The target is an anti-sigma factor antagonist from Oleidesulfovibrio.

Target sequence: MTVWQSSISDNGALILEGEIDYSVAAQVRTALHRHIESSGGAVVLDMEKVSYIDSTGLALLIELRRKLQEQSREIRISAASVRVRQLFELTQIAPIFGLRKDRAD

Starting binder: SPSTFEEKEREFREYAEELREGGIEALPSTGFRLLSTFLEAASIARRAGDEAKARRLRRALVEVFKELISEL

This is the structural model for those sequences.
């Protein structure tokens, strides 16, 4: 299994760190669901310290978004690592998570 | 024989169809292969100086994810 962790920031954001791949998918799903159950309103994710993510991670994020939509709740990614931004740029899905480009071009 | 853009584009379209049929549940496996195959095909096209081929395949990739999400 890869090394990852989650925590809650001072303002209630769910912080994800480390490598999110197939080997930890069930653990990540459980943590996301626990956060939904223990919170209300919009869900804010901080992914600045996610060092690796792939299509497993995309699946988890899309699943989370759909579940929140069923509850009339929104999701936003407040920060993202270079790896996360690269995957989102490739698939053009950043807007559905409220993630803005942070580089001048 | 070496892989060509056309060979990788065919593989891409097969994975795209498989992902479309399998939905989000297929993302961990078929999605991984789709993305890897896209990157390889785009690299082949760019090394050959054919940015148009890379752009066309990129648009196809985006449409796959748009369909999966149903909001893009």
């Amino acid at each position: 299994m890869t090394v990852w962790q989650s925590s809650i920031s001072d303002n209630g954001a769910l912080i994800l760190e480390g490598e999110i791949d197939y080997s930890v998918a069930a653990q990540v799903r459980t943590a996301l669901h626990r956060h939904i159950e223990s919170s209300g309103g919009a869900v804010v994710l901080d992914m600045e310290k996610v060092s690796y993510i792939d299509s497993t991670g995309l699946a988890l994020l899309i699943e989370l978004r759909r579940k929140l939509q069923e509850q009339s709740r929104e999701i936003r990614i407040s920060a993202a690592s270079v790896r996360v931004r690269q995957l989102f740029e490739l698939t053009q899905i950043a807007p559905i998570f409220g993630l803005r480009k942070d580089r001048a071009d | 024989s070496p892989s060509t853009f056309e060979e990788k584009e065919r593989e891409f379209r097969e994975y795209a169809e498989e992902l479309r049929e399998g939905g989000i549940e297929a993302l961990p496996s078929t999605g991984f292969r789709l993305l890897s195959t896209f990157l390889e095909a785009a690299s082949i096209a760019r090394r050959a100086g054919d940015e148009a081929k890379a752009r066309r395949l990129r648009r196809a990739l985006v449409e796959v994810f748009k369909e999966l999400i149903s909001e893009l």

Every structure and binding effect described here is computed, not measured.

Q: Round 1 tries F65Q + I69N + L72Q. The binder's Phe65 rests against target Leu58 and Thr91, its Ile69 meets target Ile62, Ile93 and Ile96, and its Leu72 has no steady partner. What happens?

A: The variant ranks far lower and cannot be placed reliably, so the starting binder remains the working design. Polar amides are probably poor replacements on this largely hydrophobic patch.

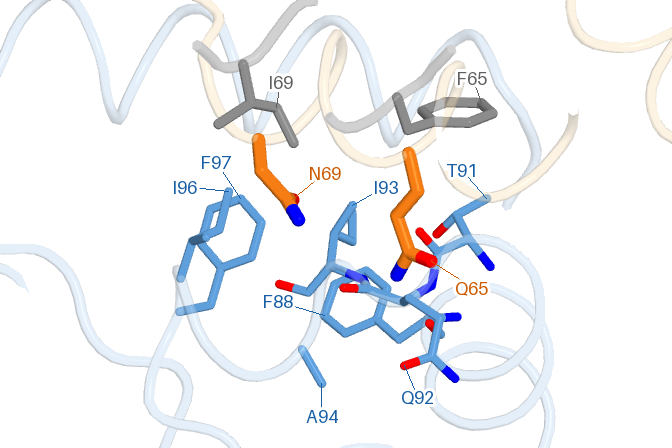
F65Q and I69N, overlaid on the earlier pose near target Thr91, Ile93 and Ile96, with old side chains gray, new ones orange and target residues blue. In every panel, a dashed line is a polar contact in that particular model; the discussion ignores those that don't recur across predictions.

Q: Round 2 makes P28E + L61M + V62M. Pro28, in binder helix 2, touches target Tyr22, Thr56 and Ala59; in helix 3, Leu61 touches target Leu90 and Val62 target Gln92. How does it fare?

A: It is predicted to bind worse. The methionines keep those partners, but Glu28 retains only Thr56, and binder Arg58 loses its hydrogen bonds to the target backbone. Losing proline's compact ring may contribute.

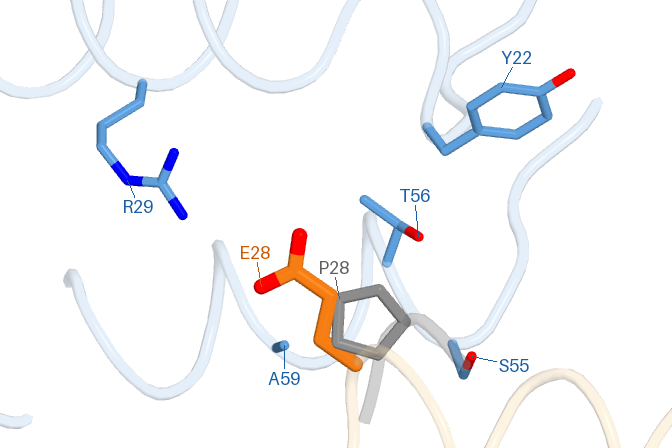
P28E beside target Tyr22, Thr56 and Ala59.

Q: Round 3 is L61F + I69V, changing the binder's contacts with target Leu90 and with Ile62, Ile93 and Ile96, respectively. What is the effect?

A: The pair is computed to be strongly unfavorable, with no dependable pose. Both positions stay hydrophobic, so shape may matter: phenylalanine could crowd its site, or valine fall short.

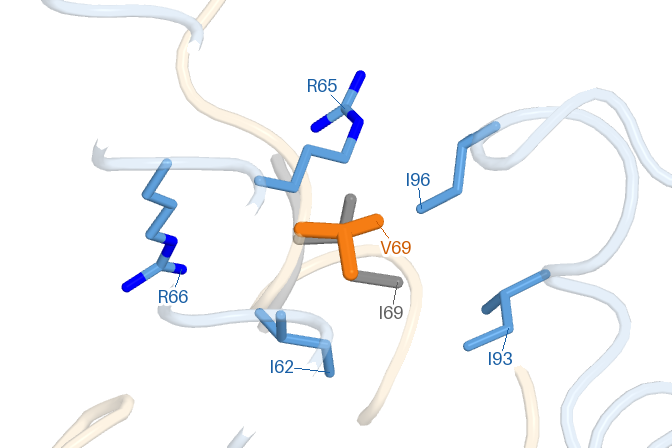
I69V near target Ile62, Ile93 and Ile96.

Q: In round 4, P2R + I24A + V62R, binder Pro2 has no steady contact, Ile24 lies against target Ala59, Ile62 and Arg66, and Val62 meets target Gln92. Where does it rank?

A: About level, and the working design stays. Ala24 only grazes its partners and binder Arg58 loses its backbone hydrogen bonds, while Arg62 adds a salt bridge to target Glu89. Gains and losses may cancel.

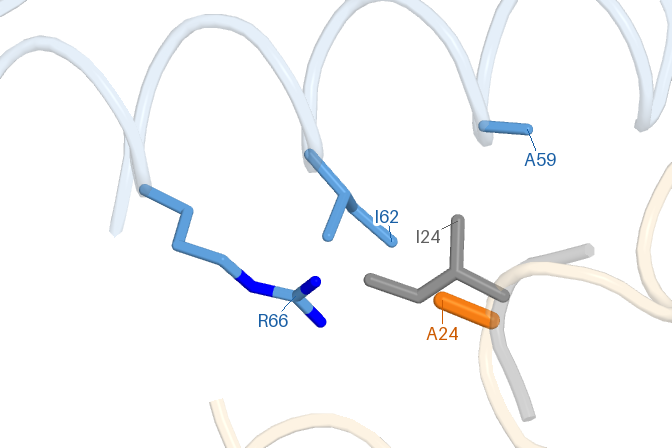
I24A with target Ala59, Ile62 and Arg66.

Q: Round 5 brings L35V + V62E + F65Y. Binder Leu35 touches target Leu90, Val62 touches Gln92, and Phe65 touches Leu58 and Thr91. What follows?

A: Predicted binding weakens sharply, and the pose is uncertain. Possible causes include shorter reach at 35, a negative charge near target Glu89 and a buried hydroxyl at 65.

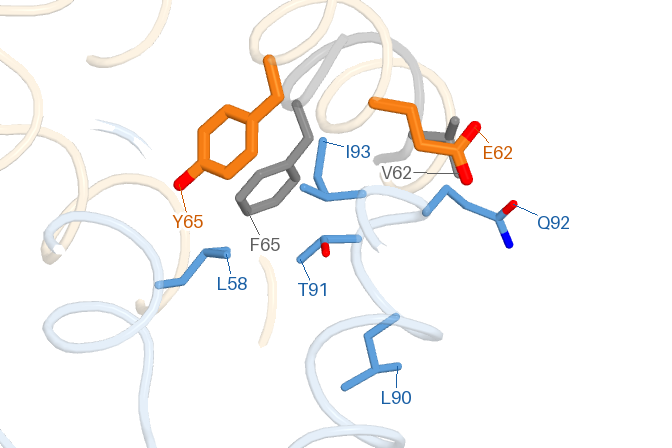
F65Y and V62E near target Leu58, Thr91 and Gln92.

Q: Round 6 tests P28I + R58E + V62I. Binder Pro28 meets target Tyr22, Thr56 and Ala59, and Val62 meets Gln92. Binder Arg58 leans on target Leu90 and hydrogen-bonds to the backbone of Glu89 and Leu90. How does this compare?

A: It ranks far lower, without a trustworthy pose. Glutamate cannot donate arginine's hydrogen bonds and may repel Glu89, though the other substitutions could share the blame.

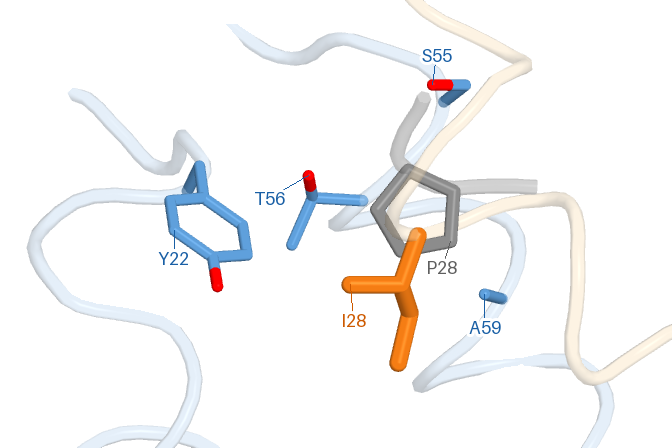
P28I beside target Tyr22, Thr56 and Ala59.

Q: What about round 7, I24T + G31A? In binder helix 2, Ile24 contacts target Ala59, Ile62 and Arg66, and Gly31 brushes target Ser55.

A: The pair is predicted to bind much worse, and no clear placement emerges. Since a variant with Ala24 holds level, lost bulk at 24 seems an insufficient explanation. Threonine's polarity or a methyl group crowding Ser55 could be responsible.

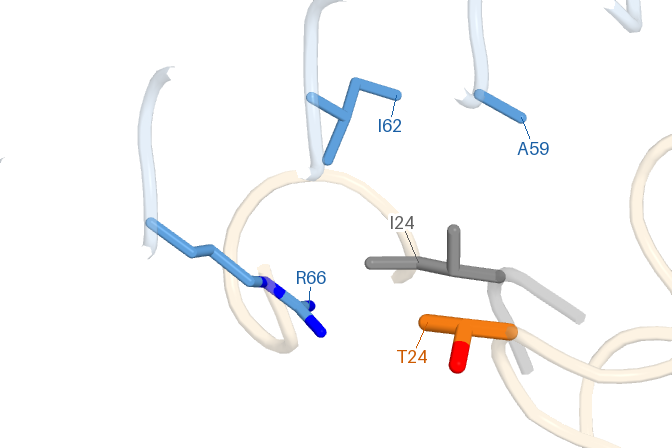
I24T, overlaid on the earlier pose, near target Ala59, Ile62 and Arg66.

Q: Round 8 combines G31N + L61G + E71K. Binder Gly31 skims target Ser55, Leu61 touches target Leu90, and Glu71, in the tail, has no steady partner. What results?

A: A far lower rank and an unresolved pose. Asparagine may not fit at 31, while glycine at 61 removes a hydrophobic side chain and may loosen helix 3.

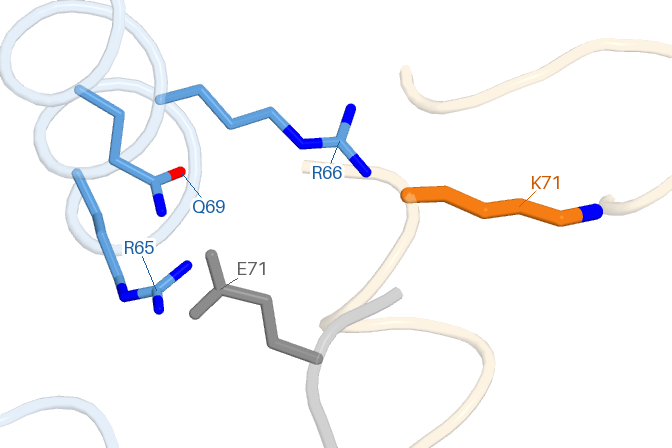
E71K, overlaid on the earlier pose, near target Arg65, Arg66 and Gln69.

Q: Round 9 makes F32L + F38Q. Binder Phe32 lies against target Asp54 and hydrogen-bonds through its backbone to Ser55; Phe38 touches target Leu90. How does it do?

A: It is computed to be very unfavorable, with no reliable complex. Glutamine probably covers Leu90 poorly, and leucine offers Asp54 no polar partner.

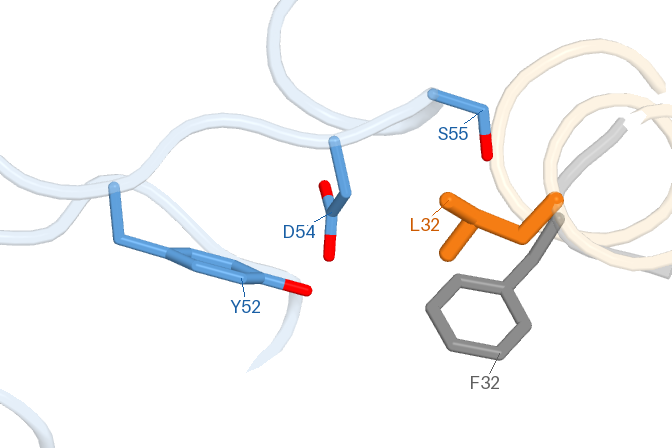
F32L, overlaid on the earlier pose, near target Tyr52, Asp54 and Ser55.

Q: Round 10 is R58K + V62S. Binder Arg58 hydrogen-bonds to the backbone of target Glu89 and Leu90, and Val62 touches Gln92. What is predicted?

A: Weaker binding. Lys58 forms a salt bridge with Glu89 and Ser62 hydrogen-bonds to the Leu90 backbone, but arginine's bonds are gone. Binder Pro28 also loses target Thr56, and binder Leu35 loses Leu90. The new polar links apparently do not cover these losses.

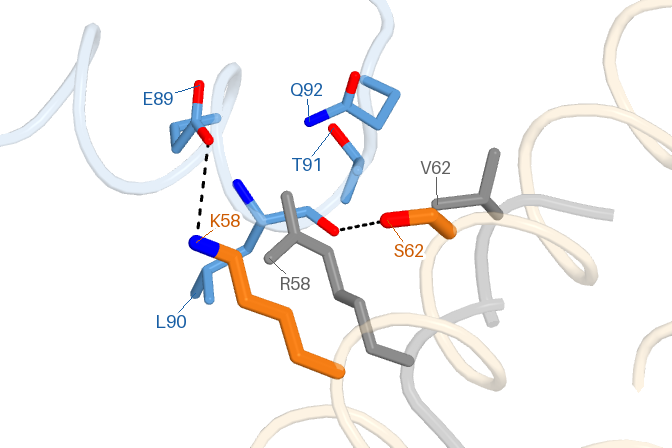
R58K and V62S with target Glu89, Leu90 and Gln92.

Q: Round 11 tries I24V + R58M + L72M. Binder Ile24 meets target Ala59, Ile62 and Arg66, Arg58 bonds to the target backbone at Glu89 and Leu90, and Leu72 has no steady contact. Where does it land?

A: It ranks far lower. Val24 loses Arg66, Met72 reaches target Ile62 and Arg66, and Met58 merely grazes Leu90. Removing both charge and hydrogen bonding at 58 is a plausible cause.

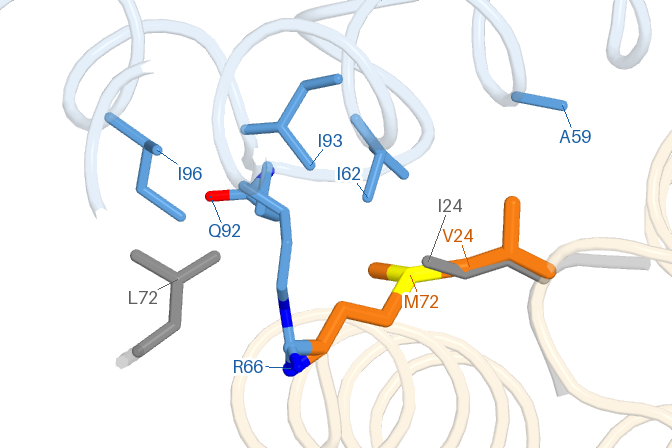
I24V and L72M near target Ala59, Ile62 and Arg66.

Q: In round 12, L27I + L39W + L68A, binder Leu27 touches target Ala59 and hydrogen-bonds through its backbone to Ser55. Leu39 and Leu68 lightly touch target Leu90 and Arg66, respectively. What happens?

A: The set is predicted to weaken binding greatly. Ile27 loses the hydrogen bond, and neither Trp39 nor Ala68 holds a contact. Binder Pro28 slips off target Thr56 and Phe38 off Leu90, suggesting that helix 2 sits differently.

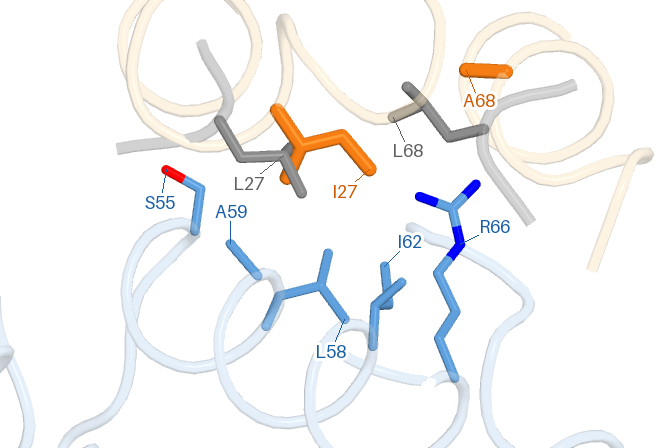
L27I and L68A near target Ser55, Ala59 and Arg66.

Q: Round 13 applies L68Q + L72Y. Binder Leu68 brushes target Arg66, and Leu72 has no steady partner. How does it fare?

A: It ranks lower. Gln68 gains a backbone hydrogen bond to Arg66, and Tyr72 finds no lasting contact. The contacts do not explain the decline.

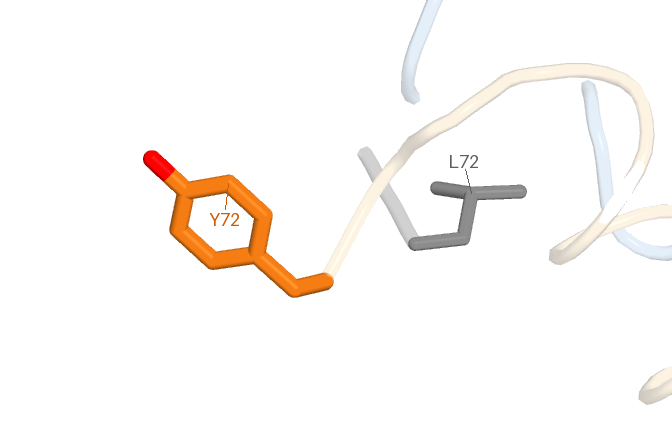
L72Y, with the old binder overlaid on the new pose and no target residue close enough to draw.

Q: Round 14 makes P28L + L68Q + E71R. Binder Pro28 sits against target Tyr22, Thr56 and Ala59, Leu68 grazes Arg66, and Glu71 has no steady contact. What is the outcome?

A: The variant is predicted to bind far worse and has no dependable placement. Leucine may be too bulky for proline's niche, though Gln68 also appears in the lower-ranked round 13.

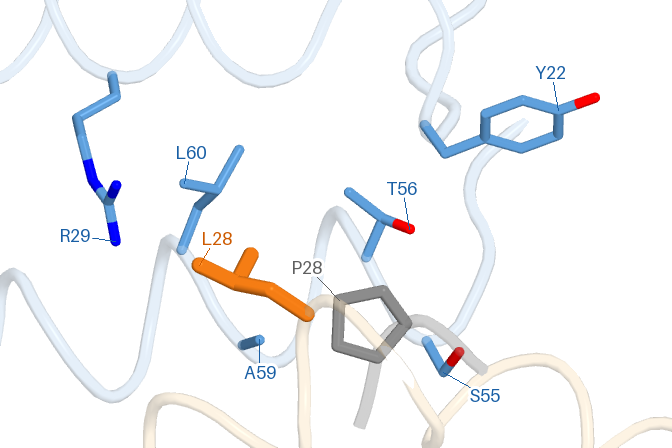
P28L beside target Tyr22, Thr56 and Ala59.

Q: Round 15 tests F32T + F65N + E71L. Binder Phe32 contacts target Asp54 and Ser55, Phe65 contacts Leu58 and Thr91, and Glu71 has no steady partner. How does it compare?

A: It ranks far lower, its pose undetermined. Every variant replacing Phe65 has now fared badly, which suggests that its nonpolar ring matters, although it never changes alone.

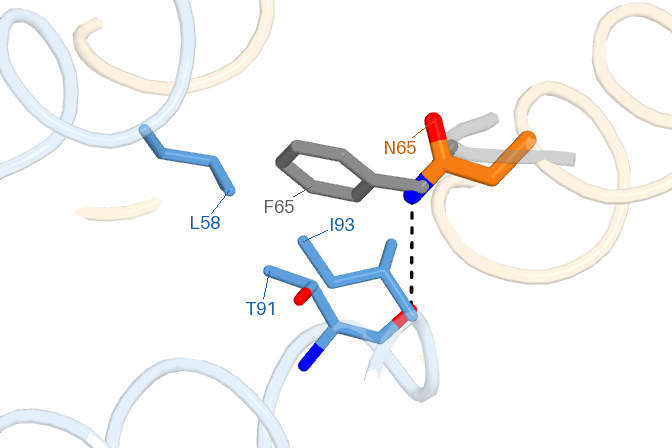
F65N near target Leu58, Thr91 and Ile93.

Q: Round 16 pairs I24V + F32N. Binder Ile24 touches target Ala59, Ile62 and Arg66; Phe32 rests against Asp54, its backbone bonded to Ser55. What is the effect?

A: The pair is predicted to strengthen binding greatly and becomes the working design. Val24 keeps those partners and adds target Glu63. Asn32 retains the backbone bond and adds hydrogen bonds to Asp54 and Ser55, including the Ser55 backbone. An amide that both donates and accepts hydrogen bonds probably suits this polar spot, though neither substitution is tested alone.

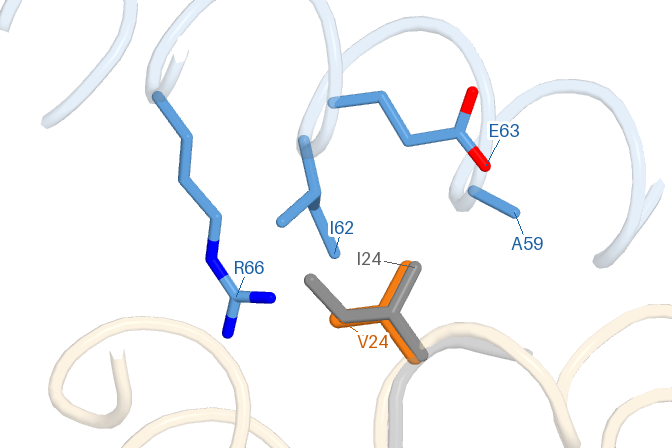
I24V with target Ala59, Ile62, Glu63 and Arg66.

Q: Round 17 adds A60I + S70E + L72N to that design. Binder Ala60 and Ser70, in helix 3, and Leu72, in the tail, all lack steady target contacts. What follows?

A: It ranks higher, and all three substitutions are carried forward. None of the new residues steadily touches the target, so their contacts offer no explanation; an effect on the binder's own fold is possible.

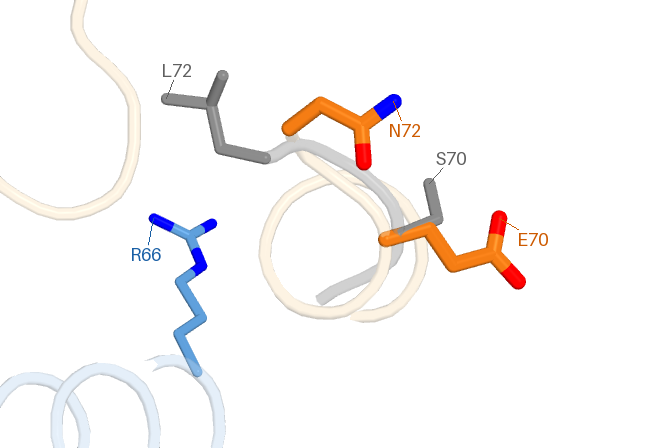
L72N and S70E with target Arg66.

Q: Round 18 tries P28T + K66Q + E71Q. Binder Pro28 now touches target Tyr22 and Ala59, Lys66 has no steady partner, and Glu71 brushes target Arg66. Where does it rank?

A: Lower, so the working design stays. Gln66 hydrogen-bonds to the backbone of target Gln92, and Gln71 bonds through its backbone to Arg66. Thr28, however, trades Tyr22 and Ala59 for Thr56, much like Glu28 earlier, which may outweigh those gains.

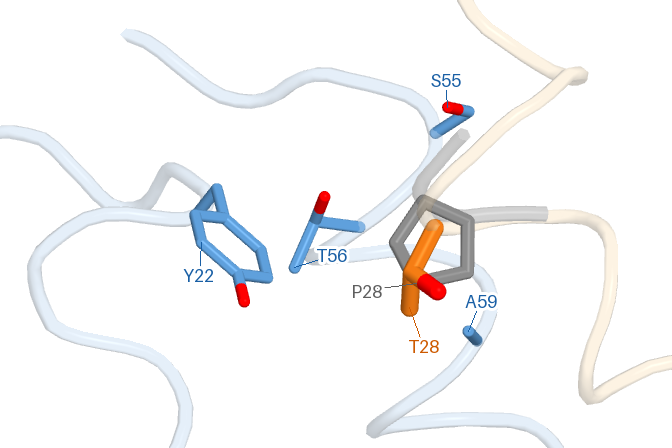
P28T beside target Tyr22, Thr56 and Ala59.

The best design comes from round 17 and carries I24V + F32N + A60I + S70E + L72N. It ranks far higher than the start, with a confidently predicted interface.

Final binder: SPSTFEEKEREFREYAEELREGGVEALPSTGNRLLSTFLEAASIARRAGDEAKARRLRRILVEVFKELIEEN

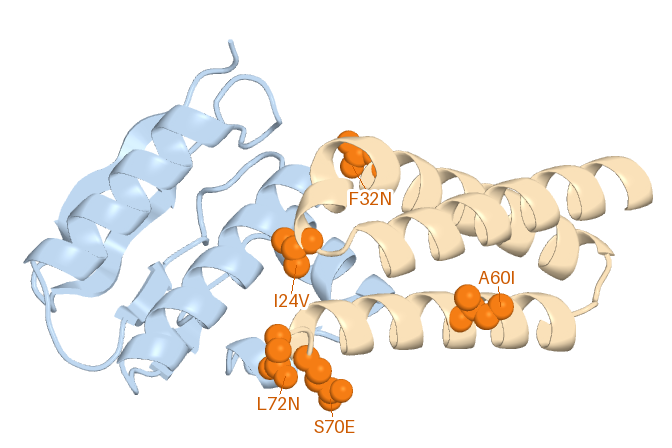
The final complex, with the target pale blue, the binder pale orange and side chains that differ from the start as orange spheres.

The predictions favor a mostly hydrophobic interface with well-placed polar anchors, though grouped substitutions leave individual roles inferred. In binder helix 2, they favor valine at 24 against target Ala59, Ile62 and Arg66, together with asparagine at 32 bonding to Asp54 and Ser55. They retain Leu27 with its backbone bond to Ser55, Pro28 against Tyr22 and Ala59, and glycine at 31.

Target Leu90 is best served by the binder's nonpolar Leu35, Phe38, Leu39 and Leu61, with Arg58 supplying backbone hydrogen bonds and a salt bridge to target Glu89. Further along helix 3, the predictions favor Val62 beside target Gln92, Phe65 against Leu58 and Thr91, and Ile69 against Ile62 and Ile96.

They disfavor variants that replace binder Pro28 or Arg58, add a side chain at 31, or resize the hydrophobic residues on Leu90 and at 65 and 69 or make them polar. Extra hydrogen bonds alone do not ensure better predicted binding, especially when existing hydrophobic contacts are lost.